Substitutions in a minibinder directed at a Vanrija thioesterase domain

Target, a thioesterase domain-containing protein from Vanrija: MSQQATTADNEFLQRSIGTRGFGSNANITNKLIFVSHDPVPELNAKGGRTVPTPWKAVFAGKVTSDWCNPFGTMHGGCAAWLTDELTCSAVEFLSTPDWWGMPTPGGVSLNIDTTYYYAVPNGANLRIVVTIDRISGTLANVQAEFTDADSGLVYVIGKHIIAWRAAKKKSAKL

Starting binder, 76 residues: SPLTENELDYIDHMGFLLDRWYGKGATDDQLDTYIDNVADFLFGDGDPDDDSDEVKAKKAATVARLRALQAYYRSR

This is the structural model for those sequences.
């Protein structure tokens, strides 16, 4: 069952996005809200989490002129960046020291794919639903669906394929 | 400090994650291993005897800062 995100979850979001560098983080990160998420699974025997899929996290944000192209609609590159950042943040939210936490944000992007159905107007209230469709210790397929929070119109669907190395185990000392 | 501003920002985020993982049941052994992995990610995972004095200093500063952040978060 989906759970309301806490103040601590929102602090996590701001820290997760704010430390990745690329782009105008201050103008985007401080305008995103972590709304809700599915329950966080308990640790498994391998020190990670067995995530029941589909697993969802919901974010919200209002489009501002800083996000837009000269024609006053959200830049396609901004949507791709949000896809990358929010799908990574959802996985990092579930991370442990052994799985999906190294390096920050962890892993290597194998593919980022965005499909644009409608132009997103300046001032739109976005609802962004991140769905983890599949995740193992080393691979994830994650989707971001951008909808208008007021009308329900689907603007953009982004997809991200992320890979990690297997977690290192502490070696016995000789 | 031998660390750059970007390195410090990354390390401070990892300190936050260490505390989050601790609060969710991560063991000290898991956290110790992770701290070493961060230093190696930033500055090289080769033979430590081959590390330059500069790399050794940066790795030591990274570990020290993560330990200080652990203590800070656990005390508040």
């Amino acid at each position: 069952m989906s759970q309301q995100a806490t103040t601590a979850d929102n602090e996590f979001l701001q820290r997760s996005i704010g430390t990745r560098g690329f782009g105008s983080n201050a103008n985007i990160t401080n305008k995103l809200i972590f709304v809700s998420h599915d329950p966080v699974p308990e640790l498994n025997a391998k020190g990670g989490r067995t995530v029941p899929t589909p697993w969802k996290a919901v974010f919200a944000g209002k489009v501002t002129s800083d996000w837009c192209n000269p024609f006053g609609t959200m830049h396609g590159g901004c949507a791709a960046w949000l896809t990358d950042e929010l799908t990574c943040s959802a996985v990092e939210f579930l991370s442990t020291p052994d799985w999906w936490g190294m390096p920050t944000p962890g892993g290597v992007s194998l593919n980022i794919d965005t499909t644009y159905y409608y132009a997103v107007p300046n001032g739109a209230n976005l609802r962004i639903v991140v769905t983890i469709d599949r995740i193992s210790g080393t691979l994830a397929n994650v989707q971001a669906e951008f909808t208008d929070a007021d009308s329900g119109l689907v603007y953009v669907i982004g997809k991200h394929i992320i890979a990690w190395r297997a977690a290192k185990k502490k070696s016995a000392k000789l | 400090s031998p660390l750059t501003e970007n390195e410090l920002d990354y390390i401070d985020h990892m300190g936050f994650l260490l505390d989050r993982w601790y609060g969710k049941g991560a063991t000290d052994d898991q956290l110790d291993t992770y701290i070493d992995n961060v230093a190696d990610f930033l500055f090289g995972d080769g033979d430590p005897d081959d590390d330059s004095d500069e790399v050794k200093a940066k790795k030591a500063a990274t570990v020290a800062r993560l330990r200080a952040l652990q203590a800070y978060y656990r005390s508040r």

In the starting complex, the binder's first helix lay against helical target residues, including Phe12, Arg15, Glu92 and Phe93. Its Trp21 and second helix met the target loop from Ser95 to Pro103. All structures were computed, and every effect reported here is a prediction, not a measurement. Residues below belong to the binder unless assigned to the target.

(1) Relative to the starting design, Tyr10→Asn/His13→Gln was predicted to bind far worse. In helix 1, His13 had hydrogen-bonded to target Glu92 and packed against target Arg15, Ser16 and Thr19, whereas Gln13 only grazed target Arg20. Asn10 lost the tyrosine's light contact with the target loop. Either change could have been responsible, and neither was kept.

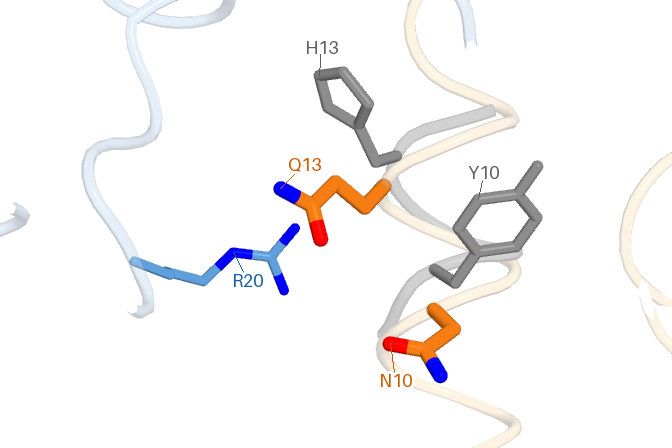
Tyr10→Asn/His13→Gln near target Arg20, with the old binder laid onto the new pose; old side chains are gray, new ones orange and target residues blue. The close-ups each come from a single predicted structure, whose polar contacts are dashed; the text follows the consensus of the predictions, so the two can differ.

(2) The binder with Trp21→Val/Phe41→Asn was a much weaker predicted hit and was discarded. Trp21 had hydrogen-bonded to target Ser95 and covered the adjoining loop. Valine, smaller and without a side-chain donor, reached only target Leu43 and Thr96 in a shifted pose. In helix 2, polar Asn41 barely brushed target Pro103, where phenylalanine had packed.

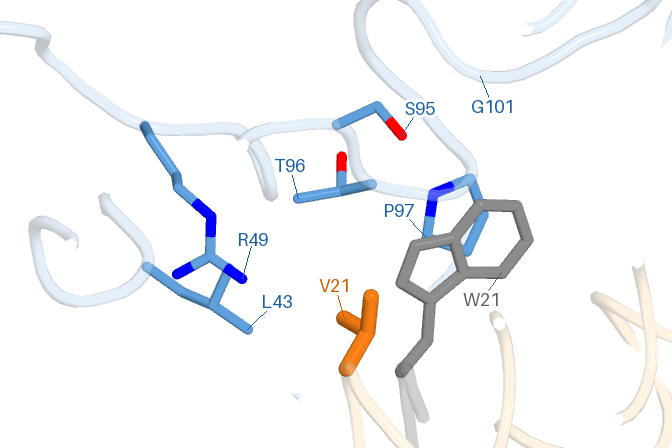
Trp21→Val with target Leu43, Ser95, Thr96, Pro97 and Gly101.

(3) Following Tyr34→Leu/Asn37→Gln, the target was expected to be bound better, and this variant became the current lead. In helix 2, Leu34 kept contact with target Met102 but released target Pro97, while the longer Gln37 also reached that methionine. The pose shifted, bringing Met14 and Leu17 onto target Pro105 and Trp21 onto target Met102. Better burial of this nonpolar loop plausibly explained the gain, though neither substitution was tested alone.

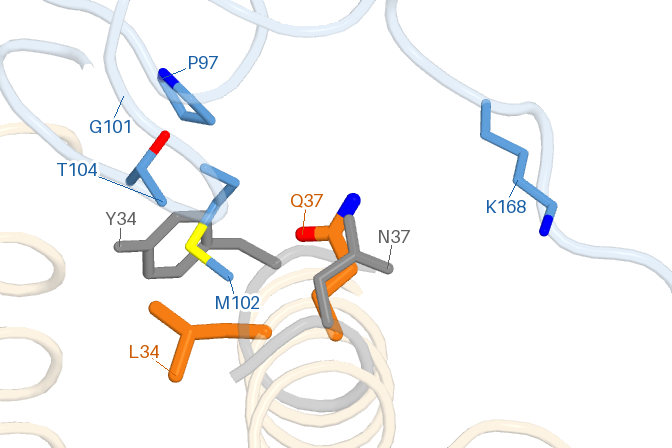
Tyr34→Leu/Asn37→Gln with target Pro97, Met102 and Lys168.

(4) Introducing Glu5→His/Leu34→Trp lowered predicted affinity, so the lead stood. His5 lost the glutamate's salt bridge to target Arg20. Trp34 added packing on target Pro97 and a hydrogen bond to the backbone of target Gly101, but the pose moved and Tyr10, Met14 and Trp21 each lost contact with part of the loop. The bulky ring may have gained its contacts at their expense.

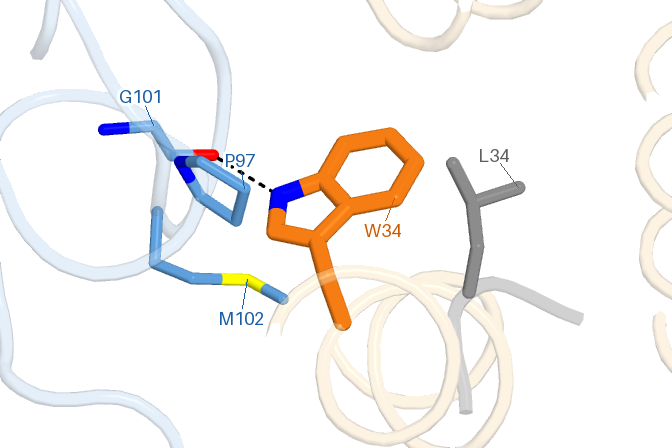
Leu34→Trp with target Pro97, Gly101 and Met102.

(5) Against the current lead, Tyr10→Phe/Val38→Met lost heavily on predicted affinity and was dropped. Tyr10 had hydrogen-bonded to the backbone of target Pro103; phenylalanine, lacking the hydroxyl, made no stable contact. Met38 packed on target Met102, which valine had only grazed, but Gln37 lost its contact there.

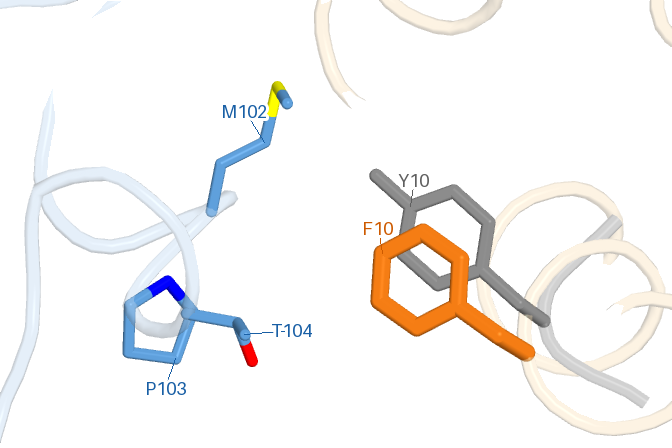
Tyr10→Phe with target Met102, Pro103 and Thr104.

(6) Modelled binding under Leu17→Phe/Asp36→Arg was impaired, leaving the lead unchanged. Phe17 retained the leucine's packing on target Glu92 and Pro105 and added target Phe12, but His13 lost its hydrogen bond to target Glu92, possibly through crowding. Arg36 gave up the aspartate's marginal contact with target Lys170.

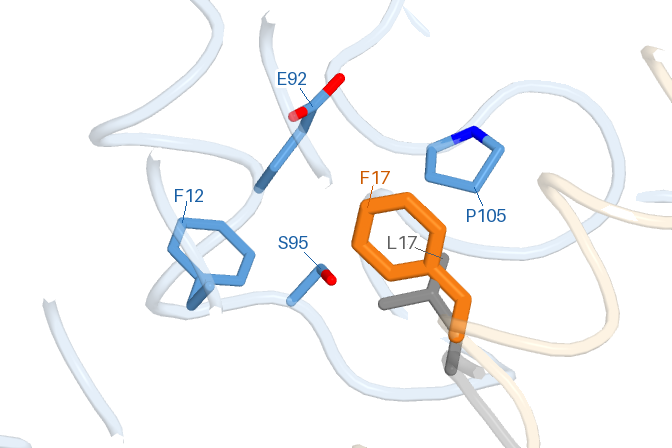
Leu17→Phe with target Phe12, Glu92 and Pro105.

(7) Compared with the current lead, Tyr10→Phe/Asp40→Glu was predicted to bind far worse and was not retained. Phe10 now packed on target Pro105 but again lacked the backbone hydrogen bond. Position 40 made no stable contact as either acid. This repeated loss with Phe10 suggested that the tyrosine hydroxyl mattered.

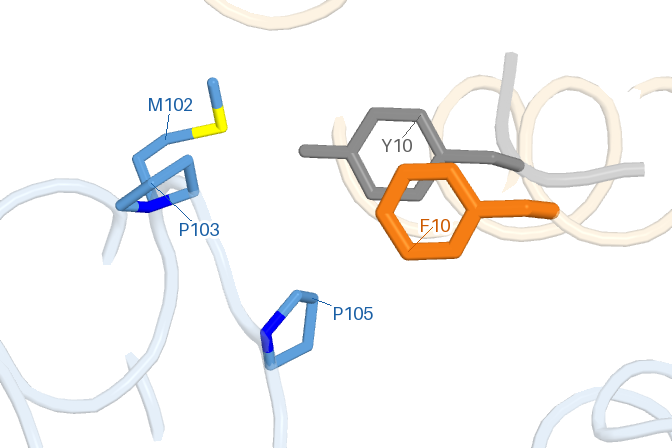
Tyr10→Phe with target Met102, Pro103 and Pro105.

(8) The Phe16→Gly/Leu17→Ile binder was a far weaker computed hit and was set aside. It could not be placed reliably on the target, so its contacts were unknown. Phe16 had packed against target Phe12 and Arg15, and Leu17 against target Glu92 and Pro105. Glycine removed the ring, and both new residues generally favor helices less than those they replaced.

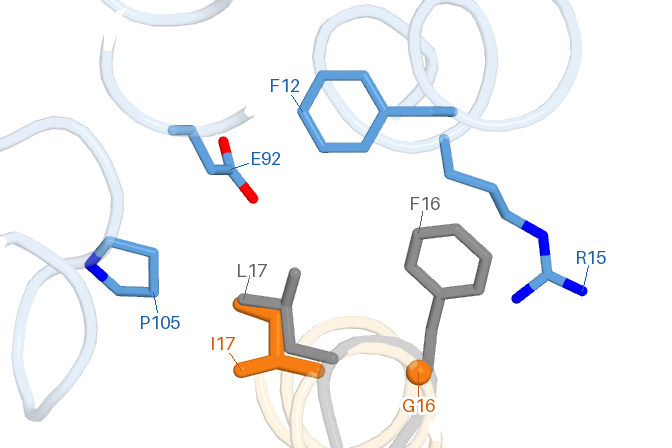
Phe16→Gly/Leu17→Ile, laid onto the earlier design's pose, with target Phe12, Arg15, Glu92 and Pro105.

(9) After Met14→Lys/Tyr22→Arg, the target was expected to be bound much less well, and the lead stayed. This complex also had no dependable arrangement. Met14 had rested on target Met102 and Pro105, and Tyr22 on target Pro97, so charged side chains probably suited these nonpolar surfaces poorly.

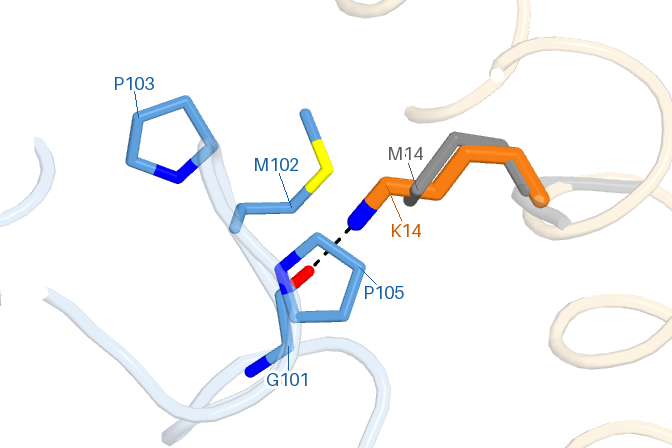
Met14→Lys with target Met102, Pro103 and Pro105.

(10) Introducing Thr33→Glu/Gln70→Tyr raised predicted affinity, and the variant became the current lead. Neither original residue had a stable target contact, nor did Tyr70 in helix 3. Glu33 just reached target Lys169, and Phe16 gained packing on target Glu11. An acid near the target's lysines may have helped electrostatically, but the contacts did not clearly explain the gain.

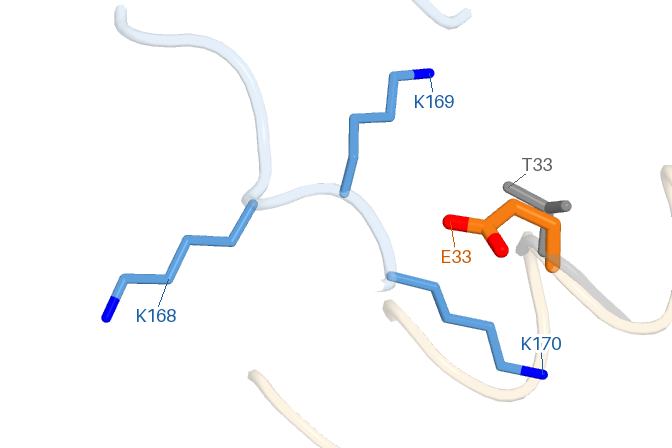
Thr33→Glu with target Lys168, Lys169 and Lys170.

(11) Against the current lead, Leu17→Ile/Arg76→Tyr lost by a wide margin on predicted affinity and was discarded. Ile17 kept the leucine's partners, target Glu92 and Pro105. At the C-terminus, Tyr76 lost the arginine's salt bridge to target Glu11, and Phe16 also left that residue. Relieving the like-charge approach of Arg76 to target Arg15 apparently did not compensate.

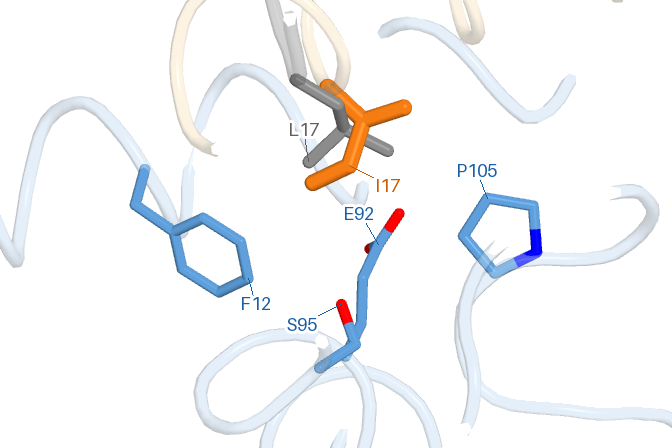
Leu17→Ile with target Phe12, Glu92 and Pro105.

(12) Computed binding under Met14→Val/Val38→Asn was strongly impaired, so the lead was retained. Val14 still met target Met102 but no longer reached target Pro105, suggesting that this position needed length as well as nonpolar character. Asn38, like valine, only brushed target Met102.

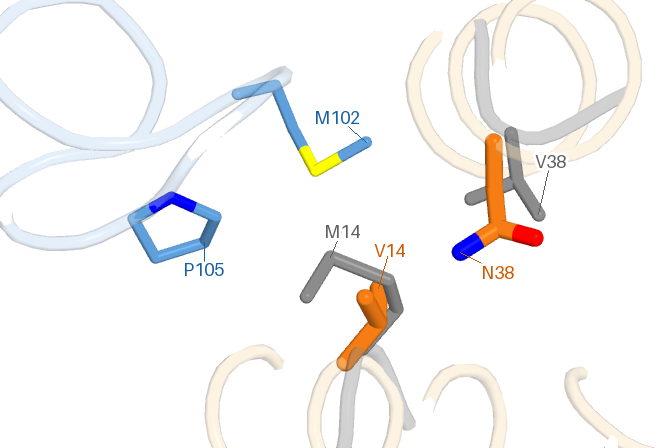
Met14→Val/Val38→Asn with target Met102 and Pro105.

(13) Relative to the current lead, Glu33→His/Phe41→Met was predicted to bind far worse and was dropped. His33 lost the acid's faint contact with target Lys169. Met41 held target Pro103 but not Thr104, perhaps because a flexible chain covered less of the loop than a flat ring. The Arg76 salt bridge and the contact of Gln37 with target Ala167 also disappeared.

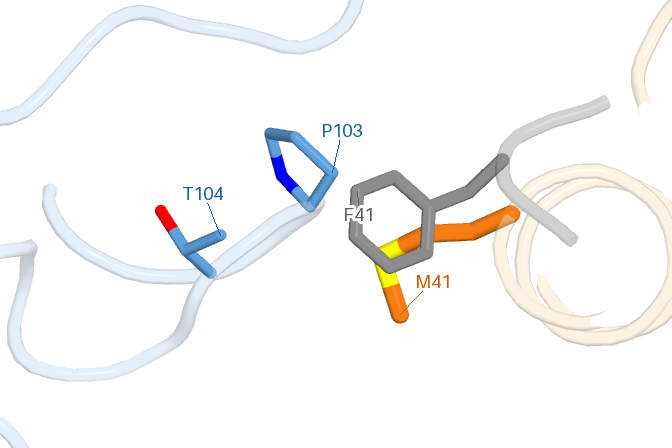
Phe41→Met with target Pro103 and Thr104.

(14) The binder with Gln37→Glu/Asp45→Leu was a weaker predicted hit and was not kept. Glu37 stayed on target Met102 but left target Ala167, so an acid brought no evident benefit here despite the nearby target lysines. Loop position 45 had no stable contact before or after.

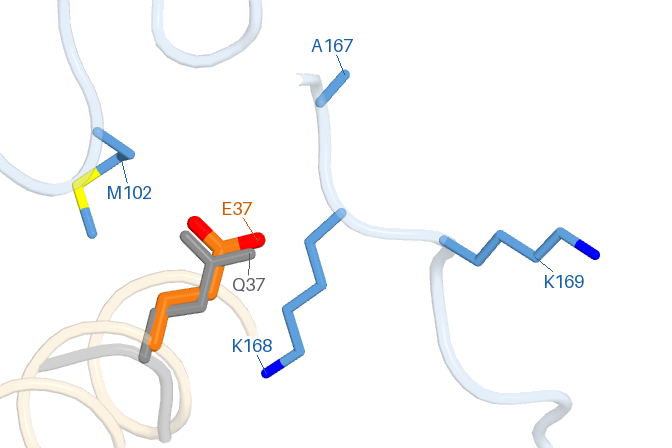
Gln37→Glu with target Met102, Ala167, Lys168 and Lys169.

(15) Following Arg20→Gly/Phe41→Met, the target was expected to be bound far less well, and the lead stood. Binder Arg20 had packed on target Phe12 and Phe93 and hydrogen-bonded to the latter's backbone; glycine did neither. Met41 again missed target Thr104. His13 gained packing, apparently too little to offset these losses.

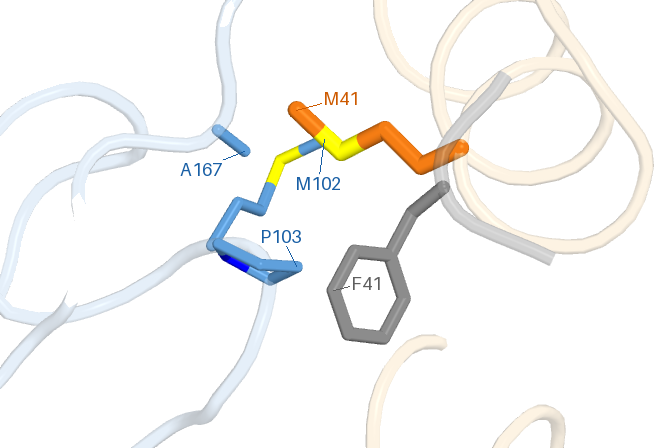
Phe41→Met with target Met102, Pro103 and Ala167, with the old binder laid onto the new pose.

(16) Introducing Glu5→Lys/Gln37→Tyr lowered modelled affinity, and the pair was set aside. Lys5 reversed the charge that had paired with target Arg20 and made no stable contact. Tyr37, like glutamate before it, kept target Met102 but lost target Ala167.

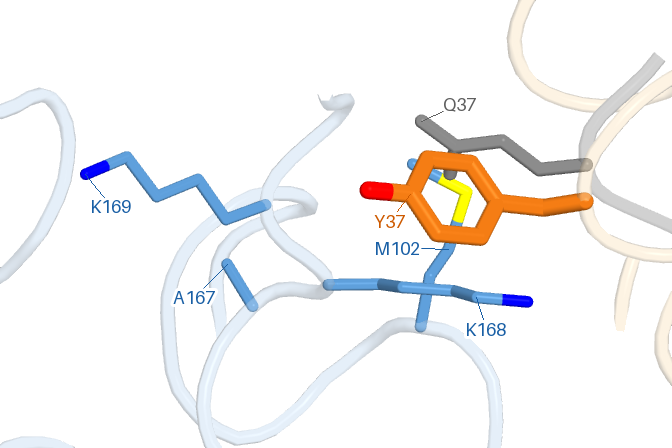
Gln37→Tyr with target Met102, Ala167, Lys168 and Lys169.

(17) Against the current lead, Asp45→Tyr/Arg76→Tyr lost on predicted affinity and was discarded. Tyr45 made a new contact with target Lys168, but Tyr76 again forfeited the salt bridge to target Glu11, and Gln37 left target Met102. The loss was smaller than in variant 11, hinting that Ile17 had contributed there or that Tyr45 partly compensated here.

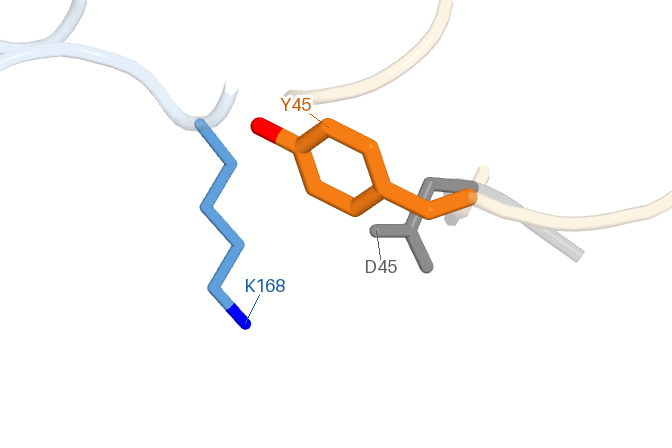
Asp45→Tyr with target Lys168.

(18) Predicted binding under Phe16→Leu/Arg76→Leu was impaired, and the lead was unchanged. Leu16 preserved packing on target Phe12 and Arg15 but exchanged target Glu11 for Ser16. Leu76 could not form the salt bridge, so both positions lost contact with target Glu11, a plausible source of the decline.

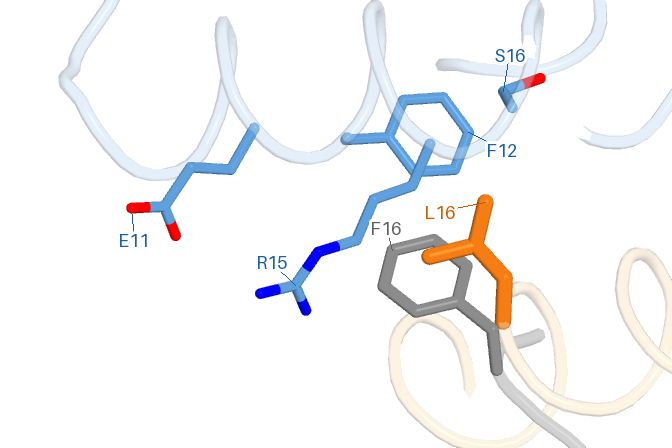
Phe16→Leu with target Glu11, Phe12, Arg15 and Ser16.

The best design was variant 10, carrying Thr33→Glu/Tyr34→Leu/Asn37→Gln/Gln70→Tyr. Its interface was modelled with confidence, and it was predicted to bind far better than the starting design.

Final binder: SPLTENELDYIDHMGFLLDRWYGKGATDDQLDELIDQVADFLFGDGDPDDDSDEVKAKKAATVARLRALYAYYRSR

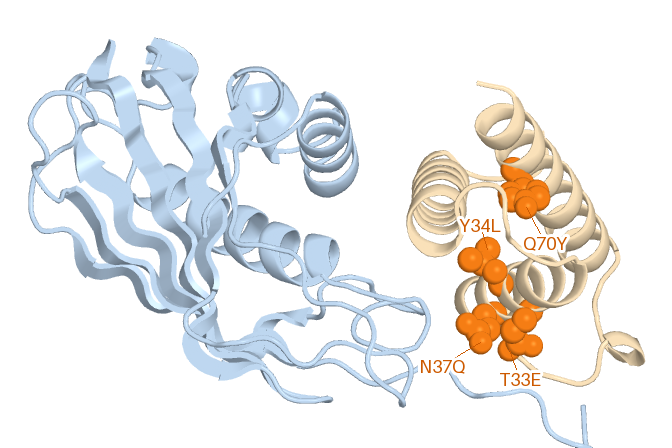
The whole final complex, with the target pale blue, the binder pale orange and side chains that differ from the start as orange spheres.

Because substitutions came in pairs, preferences at single positions remained inferences. The predictions favored a binder whose first helix carried most of the interface. On the target's helices, this meant aromatic Phe16 and the long Arg20 side chain against target Phe12, with His13 hydrogen-bonding to target Glu92 and Leu17 packing beside it. On the target loop, they favored nonpolar coverage from Met14, Trp21, Tyr22 and Phe41, secured by hydrogen bonds from Tyr10 to the backbone of target Pro103 and from Trp21 to target Ser95. Medium-sized Leu34 and neutral Gln37 suited the region around target Met102.

At the edges, the predictions favored complementary charge: Glu5 facing target Arg20, which also paired with Asp9, Arg76 facing target Glu11, and possibly Glu33 near the target's lysines. They disfavored charges on the nonpolar loop, removal of the Tyr10 hydroxyl, smaller side chains at positions 14, 16, 20, 21 and 41, and bulky rings at positions 17, 34 and 37, even where a ring added contacts of its own.